Q: The site on the KH-like domain of Francisella tularensis GTPase Der is largely helical, with nonpolar side chains lying among acids and amides. How can a nanobody cover the greasy parts while giving the polar groups partners?

The target: KKITTADATCLMQLAVEAHSLPMVGKFRIKLKYAHVGGHNPPVIVIHGNQVSRLPNSYKRYLENFFREALDFRGTPIVFEFKQSE

The starting binder: QWQLVESGGGLVQAGGSLRLSCTASGFRVKRTLMGWYRQTAGNEREWVAFILTSGGTIYADSVEGRFTISRDNAKNTVYLQMNSLKPEDTAVYYCAALDGGYDSGKNSRYWGQGTPVTVSS

Predicted starting complex, target first:
């Protein structure tokens, strides 16, 4: 099953609209875009600001959102969160 | 220029069904992230259904199992079949096209005029 950068970024945006990013102290976490970064297993790379501060519960939420949307239930997907410049 | 024209809204009793249509011009729905949002008074628009360029579909929790998004590429049209309607589905429904997702953290969105849906108890 193939996913484009546009689709991955759209899914990320829809997930954030459905369940807002948390504020962590003074830091405003922002997710910017997502893309496919690898195969077997599939790798979804999410770029953003302050992503190291994203709570594990929110990372789990994003992972579940993508799994449901892409119908990868039971298939491992690796998620990477990268700090943007 | 991208244009979206919506139709199919109206008044329906709870438990009823409506089918919304959105005909696009200036671009091809097949290659565009298309979806439906809705807005109630005093609130921000919220998405309810999207169809991905791959053809995959995704639904908000509140409508999953009741709403079905589809597209007819030959007619350049996207549909929202709304079944088992509830009073809380009352809103103005907007067709949306997202410009490829290249905007970091934001999408460039095109909207139709909106089509009102009222679900009476």
């Amino acid at each position: 099953k193939k996913i484009t950068t546009a689709d991955a970024t759209c899914l990320m945006q829809l997930a954030v609209e459905a369940h807002s990013l948390p504020m962590v102290g003074k830091f405003r976490i922002k997710l910017k875009y997502a893309h496919v970064g690898g195969h077997n297993p599939p790798v979804i790379v999410i770029h953003g600001n302050q992503v190291s501060r994203l709570p594990n519960s929110y990372k789990r939420y994003l992972e579940n959102f993508f799994r449901e949307a892409l119908d990868f239930r039971g298939t491992p997907i690796v998620f990477e969160f990268k700090q943007s410049e | 220029q991208w244009q979206l024209v919506e139709s199919g809204g109206g008044l329906v009793q709870a438990g009823g069904s409506l089918r919304l249509s959105c005909t696009a011009s200036g671009f091809r729905v097949k290659r565009t992230l298309m979806g439906w949002y809705r807005q109630t008074a005093g609130n921000e628009r919220e998405w309810v259904a999207f169809i991905l360029t791959s053809g995959g579909t995704i639904y908000a929790d509140s409508v999953e199992g009741r709403f079905t998004i589809s597209r007819d590429n030959a007619k350049n049209t996207v549909y929202l079949q709304m079944n088992s309607l509830k009073p809380e589905d009352t809103a103005v429904y907007y067709c949306a096209a997202l410009d490829g997702g290249y905007d970091s953290g934001k999408n460039s969105r095109y909207w139709g005029q909106g089509t009102p849906v009222t679900v009476s108890s």

A: Nothing here is measured in a lab: structures are computed, and each effect is judged by how a prediction model scores the interface. Numbering is sequential along each chain. Mutations are made in the template, the best binder so far, and carry forward only if the mutant beats it.

Q: What comes of lysine 30 to aspartate, serine 104 to glycine, glycine 105 to alanine and asparagine 107 to valine?

A: Computed binding goes down. In CDR3, Val107 trades a hydrogen bond to target Gln13 for packing against Thr9, Cys10 and Gln13, and Gly104's backbone bonds to Thr9. However, binder Leu33 and Phe50 lose contacts, which may outweigh this.

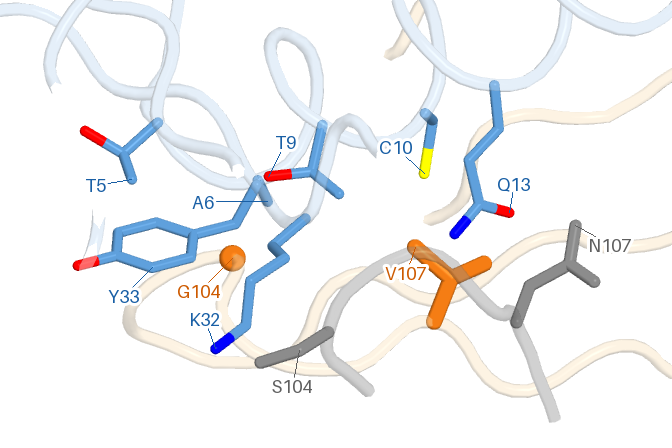
Asparagine 107 to valine and serine 104 to glycine, old side chains gray and new orange, with target Thr9, Cys10 and Gln13 blue. Here and below, any dashes link polar atoms that lie close in one sampled model; a bond that most other predictions lack is treated as absent in the text.

Q: And leucine 52 to isoleucine?

A: It is probably inferior by the score. In CDR2, Leu52 rests against target Asp7 and Leu11; the mutant cannot be placed reliably, so the cause is unclear.

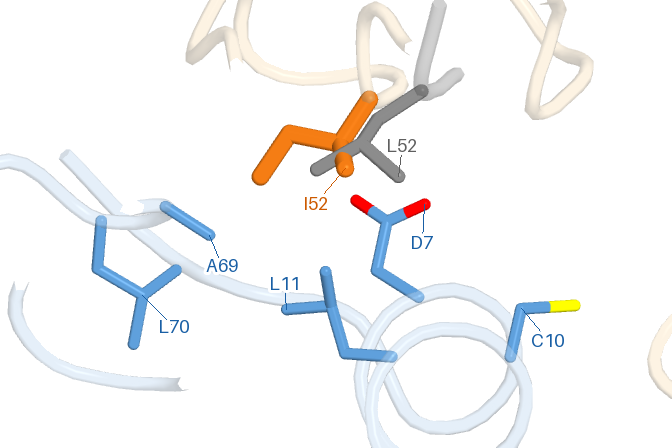
Leucine 52 to isoleucine, with target Asp7 and Leu11.

Q: Serine 54 to threonine, serine 104 to glycine, glycine 105 to alanine and serine 108 to glutamate?

A: The modelled interface deteriorates. Of these residues, only Ser54 has a firm contact, a backbone hydrogen bond to target Asp7. The new pose is too uncertain to show its fate.

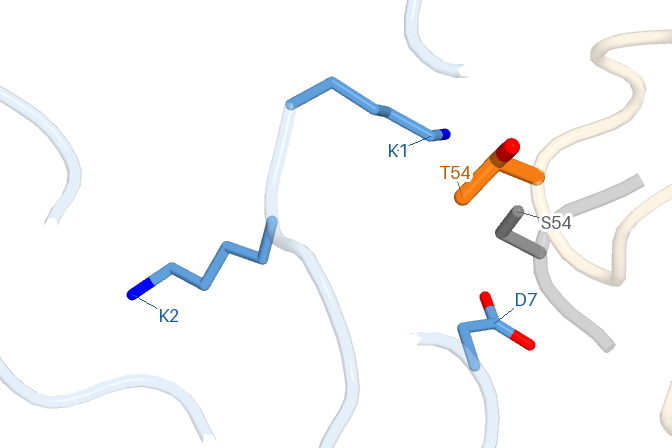
Serine 54 to threonine, with target Lys1, Lys2 and Asp7.

Q: Phenylalanine 50 to methionine, glycine 100 to methionine, glycine 105 to glutamate and lysine 106 to asparagine?

A: This is expected to be a far weaker binder, with no dependable pose. Losing the ring that covers target Cys10 and Leu14 may contribute.

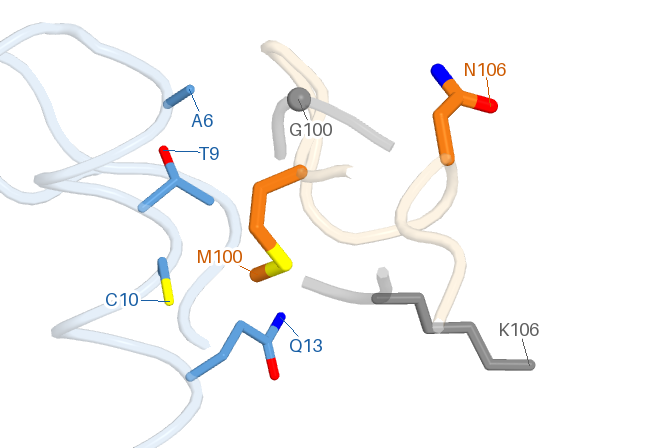
Glycine 100 to methionine and lysine 106 to asparagine, with target Ala6 and Gln13.

Q: What about glycine 100 to valine, glycine 101 to leucine, aspartate 103 to phenylalanine and asparagine 107 to threonine?

A: Computed binding holds level. Val100 reaches target Ala6 and Thr9, Phe103 meets target Tyr33 and His35, and Thr107 keeps the Gln13 bond. Binder Ser54 loses its bond to Asp7, perhaps offsetting the gains.

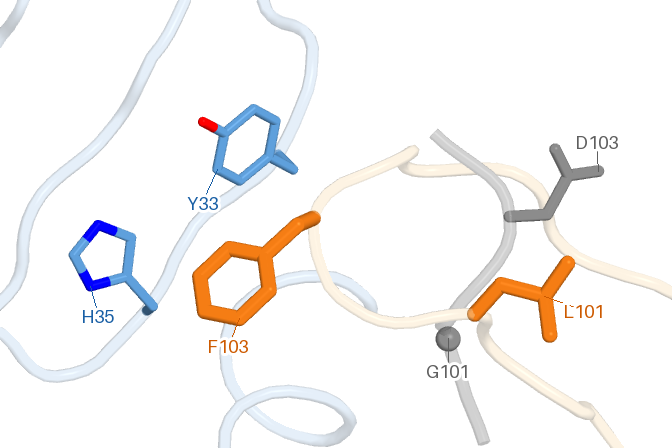
Aspartate 103 to phenylalanine and glycine 101 to leucine, with target Tyr33 and His35, old binder overlaid.

Q: Leucine 52 to alanine, serine 54 to tyrosine, serine 104 to glutamine and asparagine 107 to serine?

A: The set is computed to be very unfavorable. Its placement is unreliable, but alanine plausibly cannot cover target Asp7 and Leu11 as leucine does.

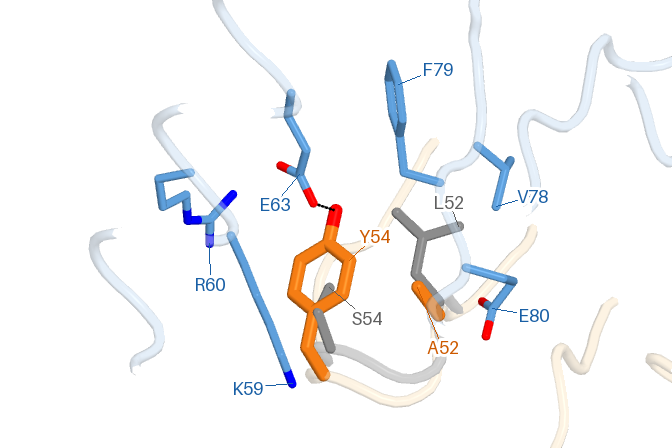
Serine 54 to tyrosine and leucine 52 to alanine, with target Arg60 and Glu63, old binder overlaid.

Q: Glycine 105 to alanine alone?

A: It is about equal by the score. Glycine only grazes target Gln13, Lys30 and Lys32, and alanine finds no lasting partner.

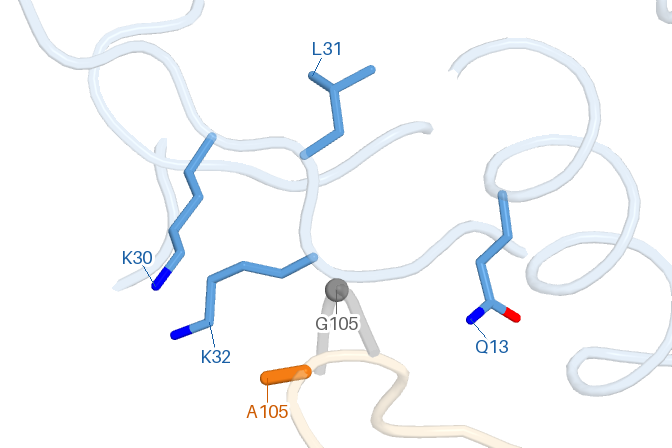
Glycine 105 to alanine, with target Gln13, Lys30 and Lys32.

Q: Threonine 53 to tyrosine, isoleucine 58 to methionine, glycine 101 to leucine and arginine 109 to asparagine?

A: Computed binding goes down sharply, leaving no trustworthy pose. Thr53 hydrogen-bonds to target Asp7 and Arg109 forms a salt bridge with target Glu17, so both acids may lose partners.

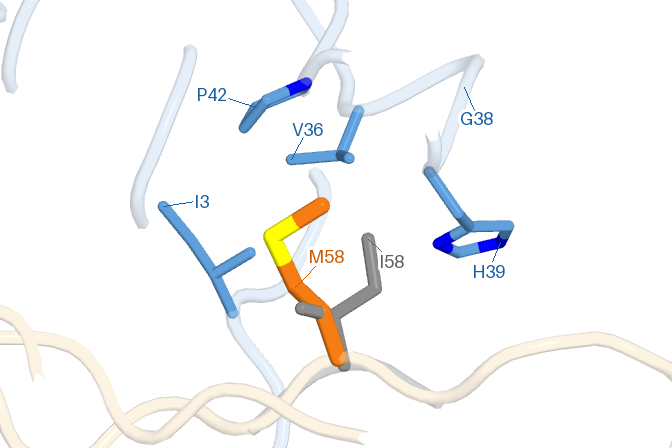
Isoleucine 58 to methionine, with target Val36 and His39, old binder overlaid.

Q: How does aspartate 103 to tyrosine fare?

A: It is computed to be roughly neutral. Aspartate merely brushes target Lys32, tyrosine makes no stable contact, and binder Asn107 loses its bond to target Gln13.

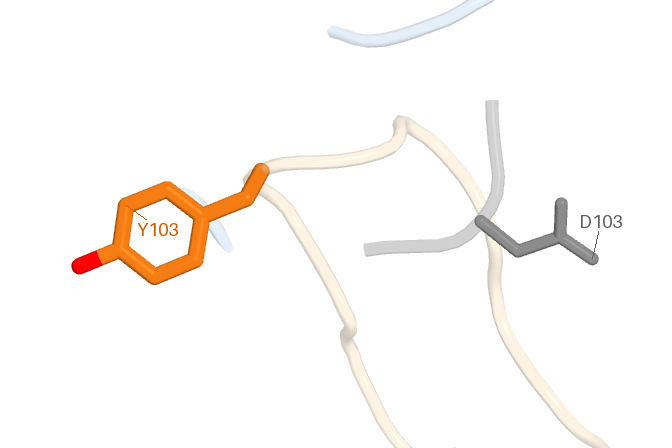
Aspartate 103 to tyrosine, old binder overlaid, with no target residue near enough to draw.

Q: Leucine 33 to threonine, leucine 52 to isoleucine, isoleucine 58 to valine and asparagine 107 to valine?

A: The modelled interface improves greatly, and this becomes the template. In CDR1, Thr33 still touches target Cys10 but offers Asp7 a hydrogen bond, which should suit a carboxylate better than leucine's hydrocarbon. Val107 lies against target Thr9, Cys10 and Gln13, while Ile52 and Val58 keep their predecessors' partners. No single mutation can take the credit.

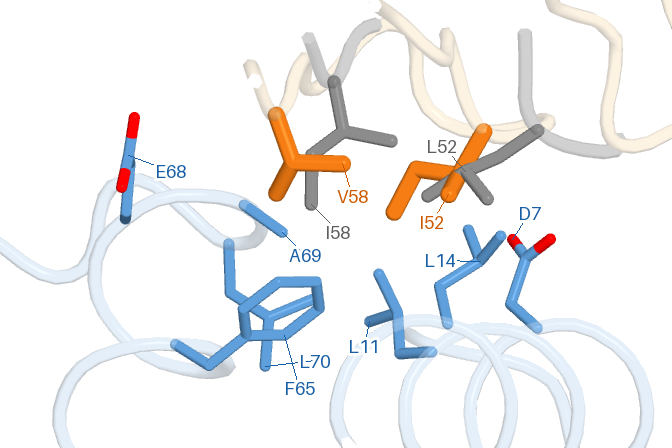
Isoleucine 58 to valine and leucine 52 to isoleucine, with target Asp7, Leu11, Phe65 and Ala69.

Q: Glycine 100 to tyrosine?

A: This mutant is expected to be a stronger binder and is the new template. Where glycine hardly reaches the target, the ring lies along its Thr5, Ala6 and Thr9, probably filling unused space. Binder Ser54 and Arg109 also gain hydrogen bonds.

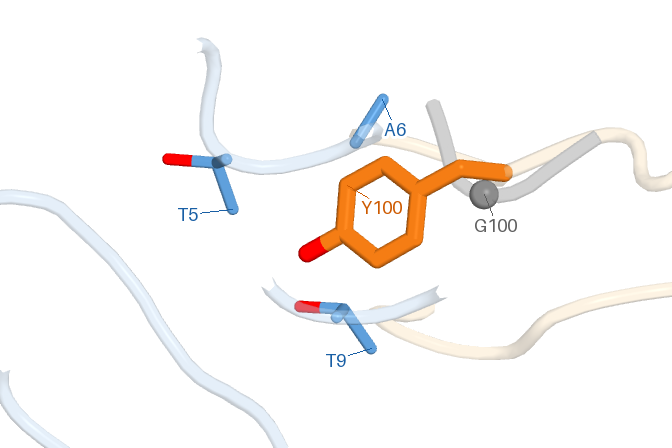
Glycine 100 to tyrosine, with target Thr5, Ala6 and Thr9.

Q: Threonine 53 to asparagine, serine 54 to glutamine, valine 58 to isoleucine and tyrosine 100 to glutamine?

A: It is far inferior by the score. The pose is unresolved, but removing both the hydroxyl that binds target Asp7 and the Tyr100 ring is a plausible cause.

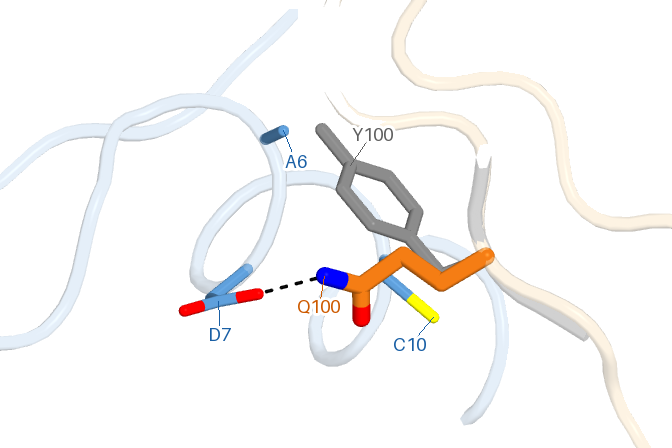
Tyrosine 100 to glutamine, with target Ala6, Asp7 and Cys10, old binder overlaid.

Q: Phenylalanine 50 to valine, threonine 53 to tyrosine, threonine 57 to tyrosine and glycine 105 to glutamine?

A: The modelled interface deteriorates badly. Gln105 gains bonds to target Gln13 and Lys30, but binder positions 33 and 53 lose their side-chain bonds to target Asp7, and binder Tyr37 releases Glu17. Those bonds to the acids seem to matter more.

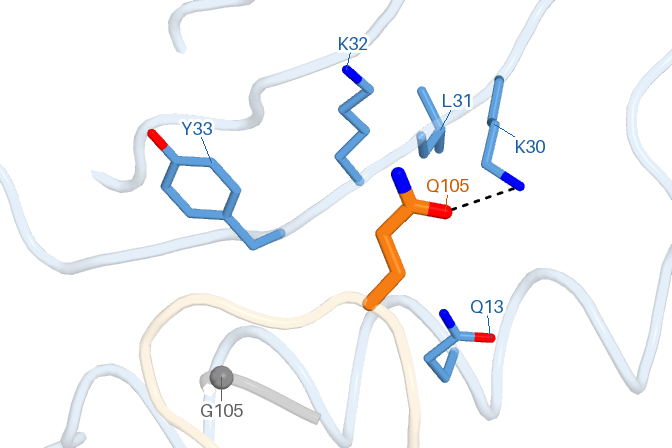
Glycine 105 to glutamine, with target Gln13, Lys30 and Lys32, old binder overlaid.

Q: Threonine 53 to serine, serine 54 to tryptophan, tyrosine 102 to serine and arginine 109 to histidine?

A: Computed binding barely moves. Ser53 preserves the bonds to target Asp7, and Trp54 spreads over the target's N-terminus and Leu70. Perhaps balancing that, Ser102 loses target Ala6, and His109 holds Glu17 by a hydrogen bond instead of a salt bridge.

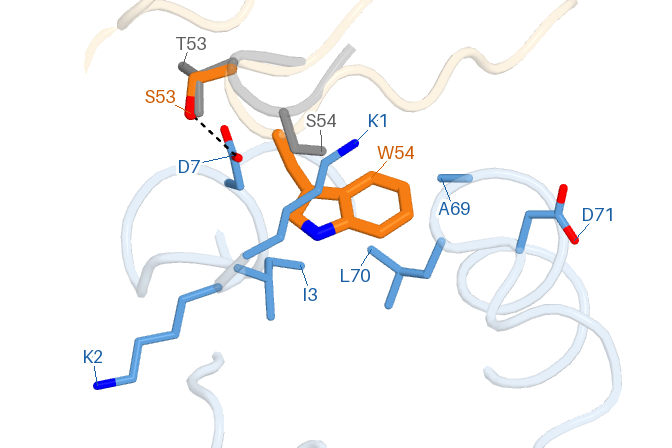
Serine 54 to tryptophan and threonine 53 to serine, with target Ile3, Asp7 and Leu70.

Q: Tyrosine 100 to valine, tyrosine 102 to asparagine, glycine 105 to alanine and valine 107 to alanine?

A: Together they are computed to be unfavorable. Val100, Asn102 and Ala107 lose touch with target Thr5, Ala6 and Cys10 respectively, suggesting too little cover for the helix.

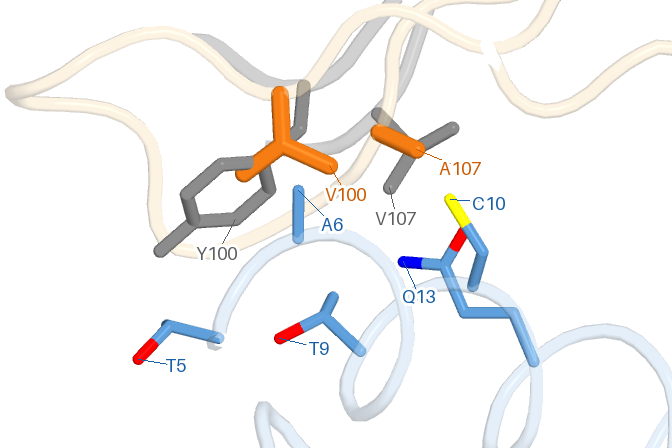
Tyrosine 100 to valine and valine 107 to alanine, with target Thr5, Thr9 and Cys10.

Q: Phenylalanine 50 to glutamine, isoleucine 52 to arginine, threonine 53 to lysine and serine 54 to histidine?

A: A much weaker binder is expected, without a credible pose. Positive charge might seem to suit target Asp7, but these mutations strip nonpolar partners from target Leu11 and Leu14, a likely cost.

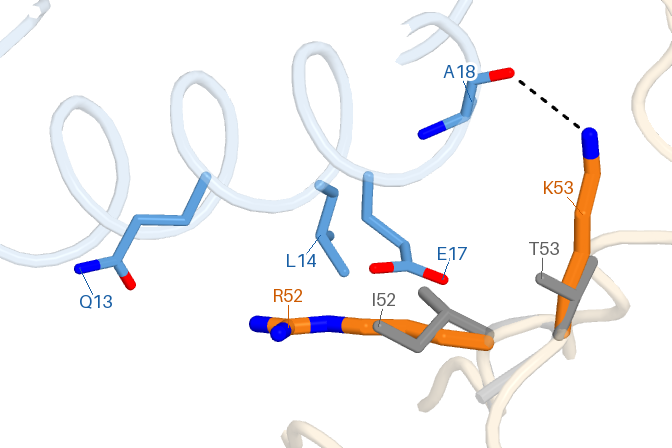
Isoleucine 52 to arginine and threonine 53 to lysine, with target Leu14 and Glu17, old binder overlaid.

Q: Serine 54 to threonine, glycine 56 to asparagine, serine 108 to glutamate and arginine 109 to lysine?

A: This is slightly superior by the score and becomes the template. Thr54 exchanges a backbone bond to target Asp7 for contact with Ile3, and Asn56 bonds to the backbone of target Ala69; either may help. Lys109 keeps the salt bridge, and Glu108 has no steady partner.

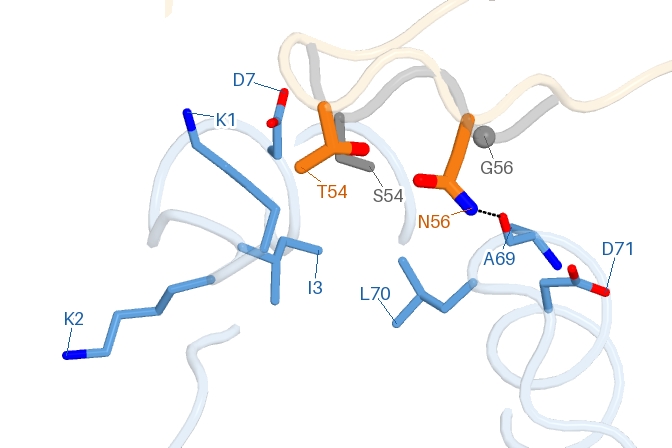
Serine 54 to threonine and glycine 56 to asparagine, with target Ile3, Asp7 and Ala69.

Q: Valine 107 to alanine alone?

A: Computed binding goes down. Valine's packing against target Cys10 and Gln13 gives way to a backbone bond to Gln13, which apparently cannot replace the nonpolar bulk.

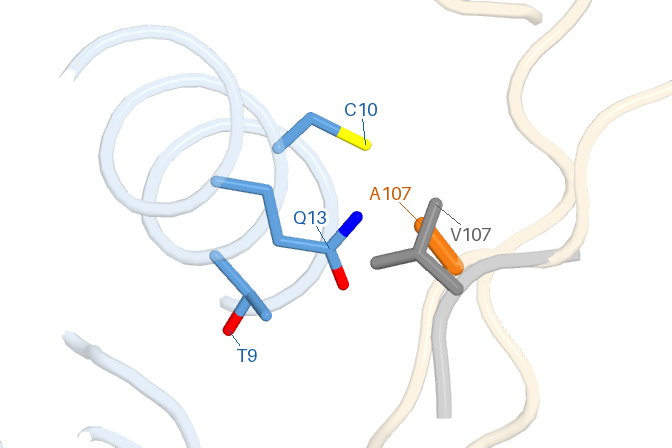
Valine 107 to alanine, with target Thr9, Cys10 and Gln13.

Q: Tyrosine 100 to valine, tyrosine 102 to glycine, serine 104 to glycine and valine 107 to proline?

A: The modelled interface is about as good, so the template stays. Unlike alanine, Pro107 retains contact with target Cys10, and Val100 still meets target Ala6. The contacts do not explain why losing both rings costs so little.

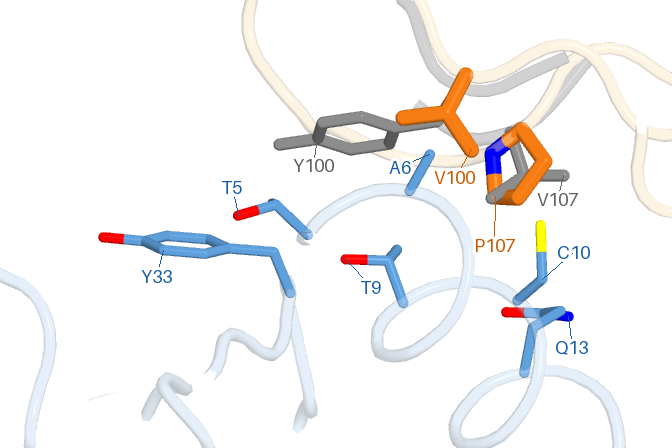
Tyrosine 100 to valine and valine 107 to proline, with target Ala6, Thr9 and Cys10.

Q: Which design is best overall?

A: The template carrying Thr33, Ile52, Thr54, Asn56, Val58, Tyr100, Val107, Glu108 and Lys109 is far superior to the start by the score, with a confidently predicted interface: QWQLVESGGGLVQAGGSLRLSCTASGFRVKRTTMGWYRQTAGNEREWVAFIITTGNTVYADSVEGRFTISRDNAKNTVYLQMNSLKPEDTAVYYCAALDYGYDSGKVEKYWGQGTPVTVSS

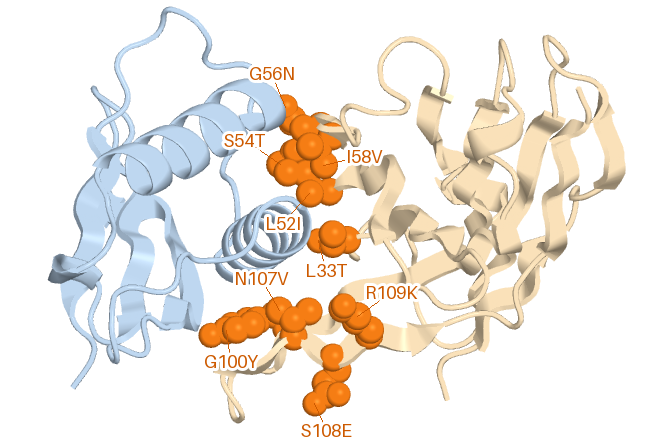
The final complex, target pale blue and binder pale orange, with side chains that differ from the start as orange spheres.

Q: What does this target want from a binder?

A: The predictions favor small hydroxyl side chains at binder positions 33 and 53 for target Asp7, and Tyr37 plus a positive residue at 109 for target Glu17. They favor nonpolar cover nearby: binder Trp47, Phe50, Ile52, Val58 and Leu98 over target Cys10, Leu11, Leu14 and Phe65. In CDR3, tyrosine beats glycine at 100, and valine beats alanine at 107.

They disfavor bulky residues at 53 and replacing Phe50, though that evidence comes only from combined mutations. Extra contacts from binder positions 103 to 105 bring no evident gain.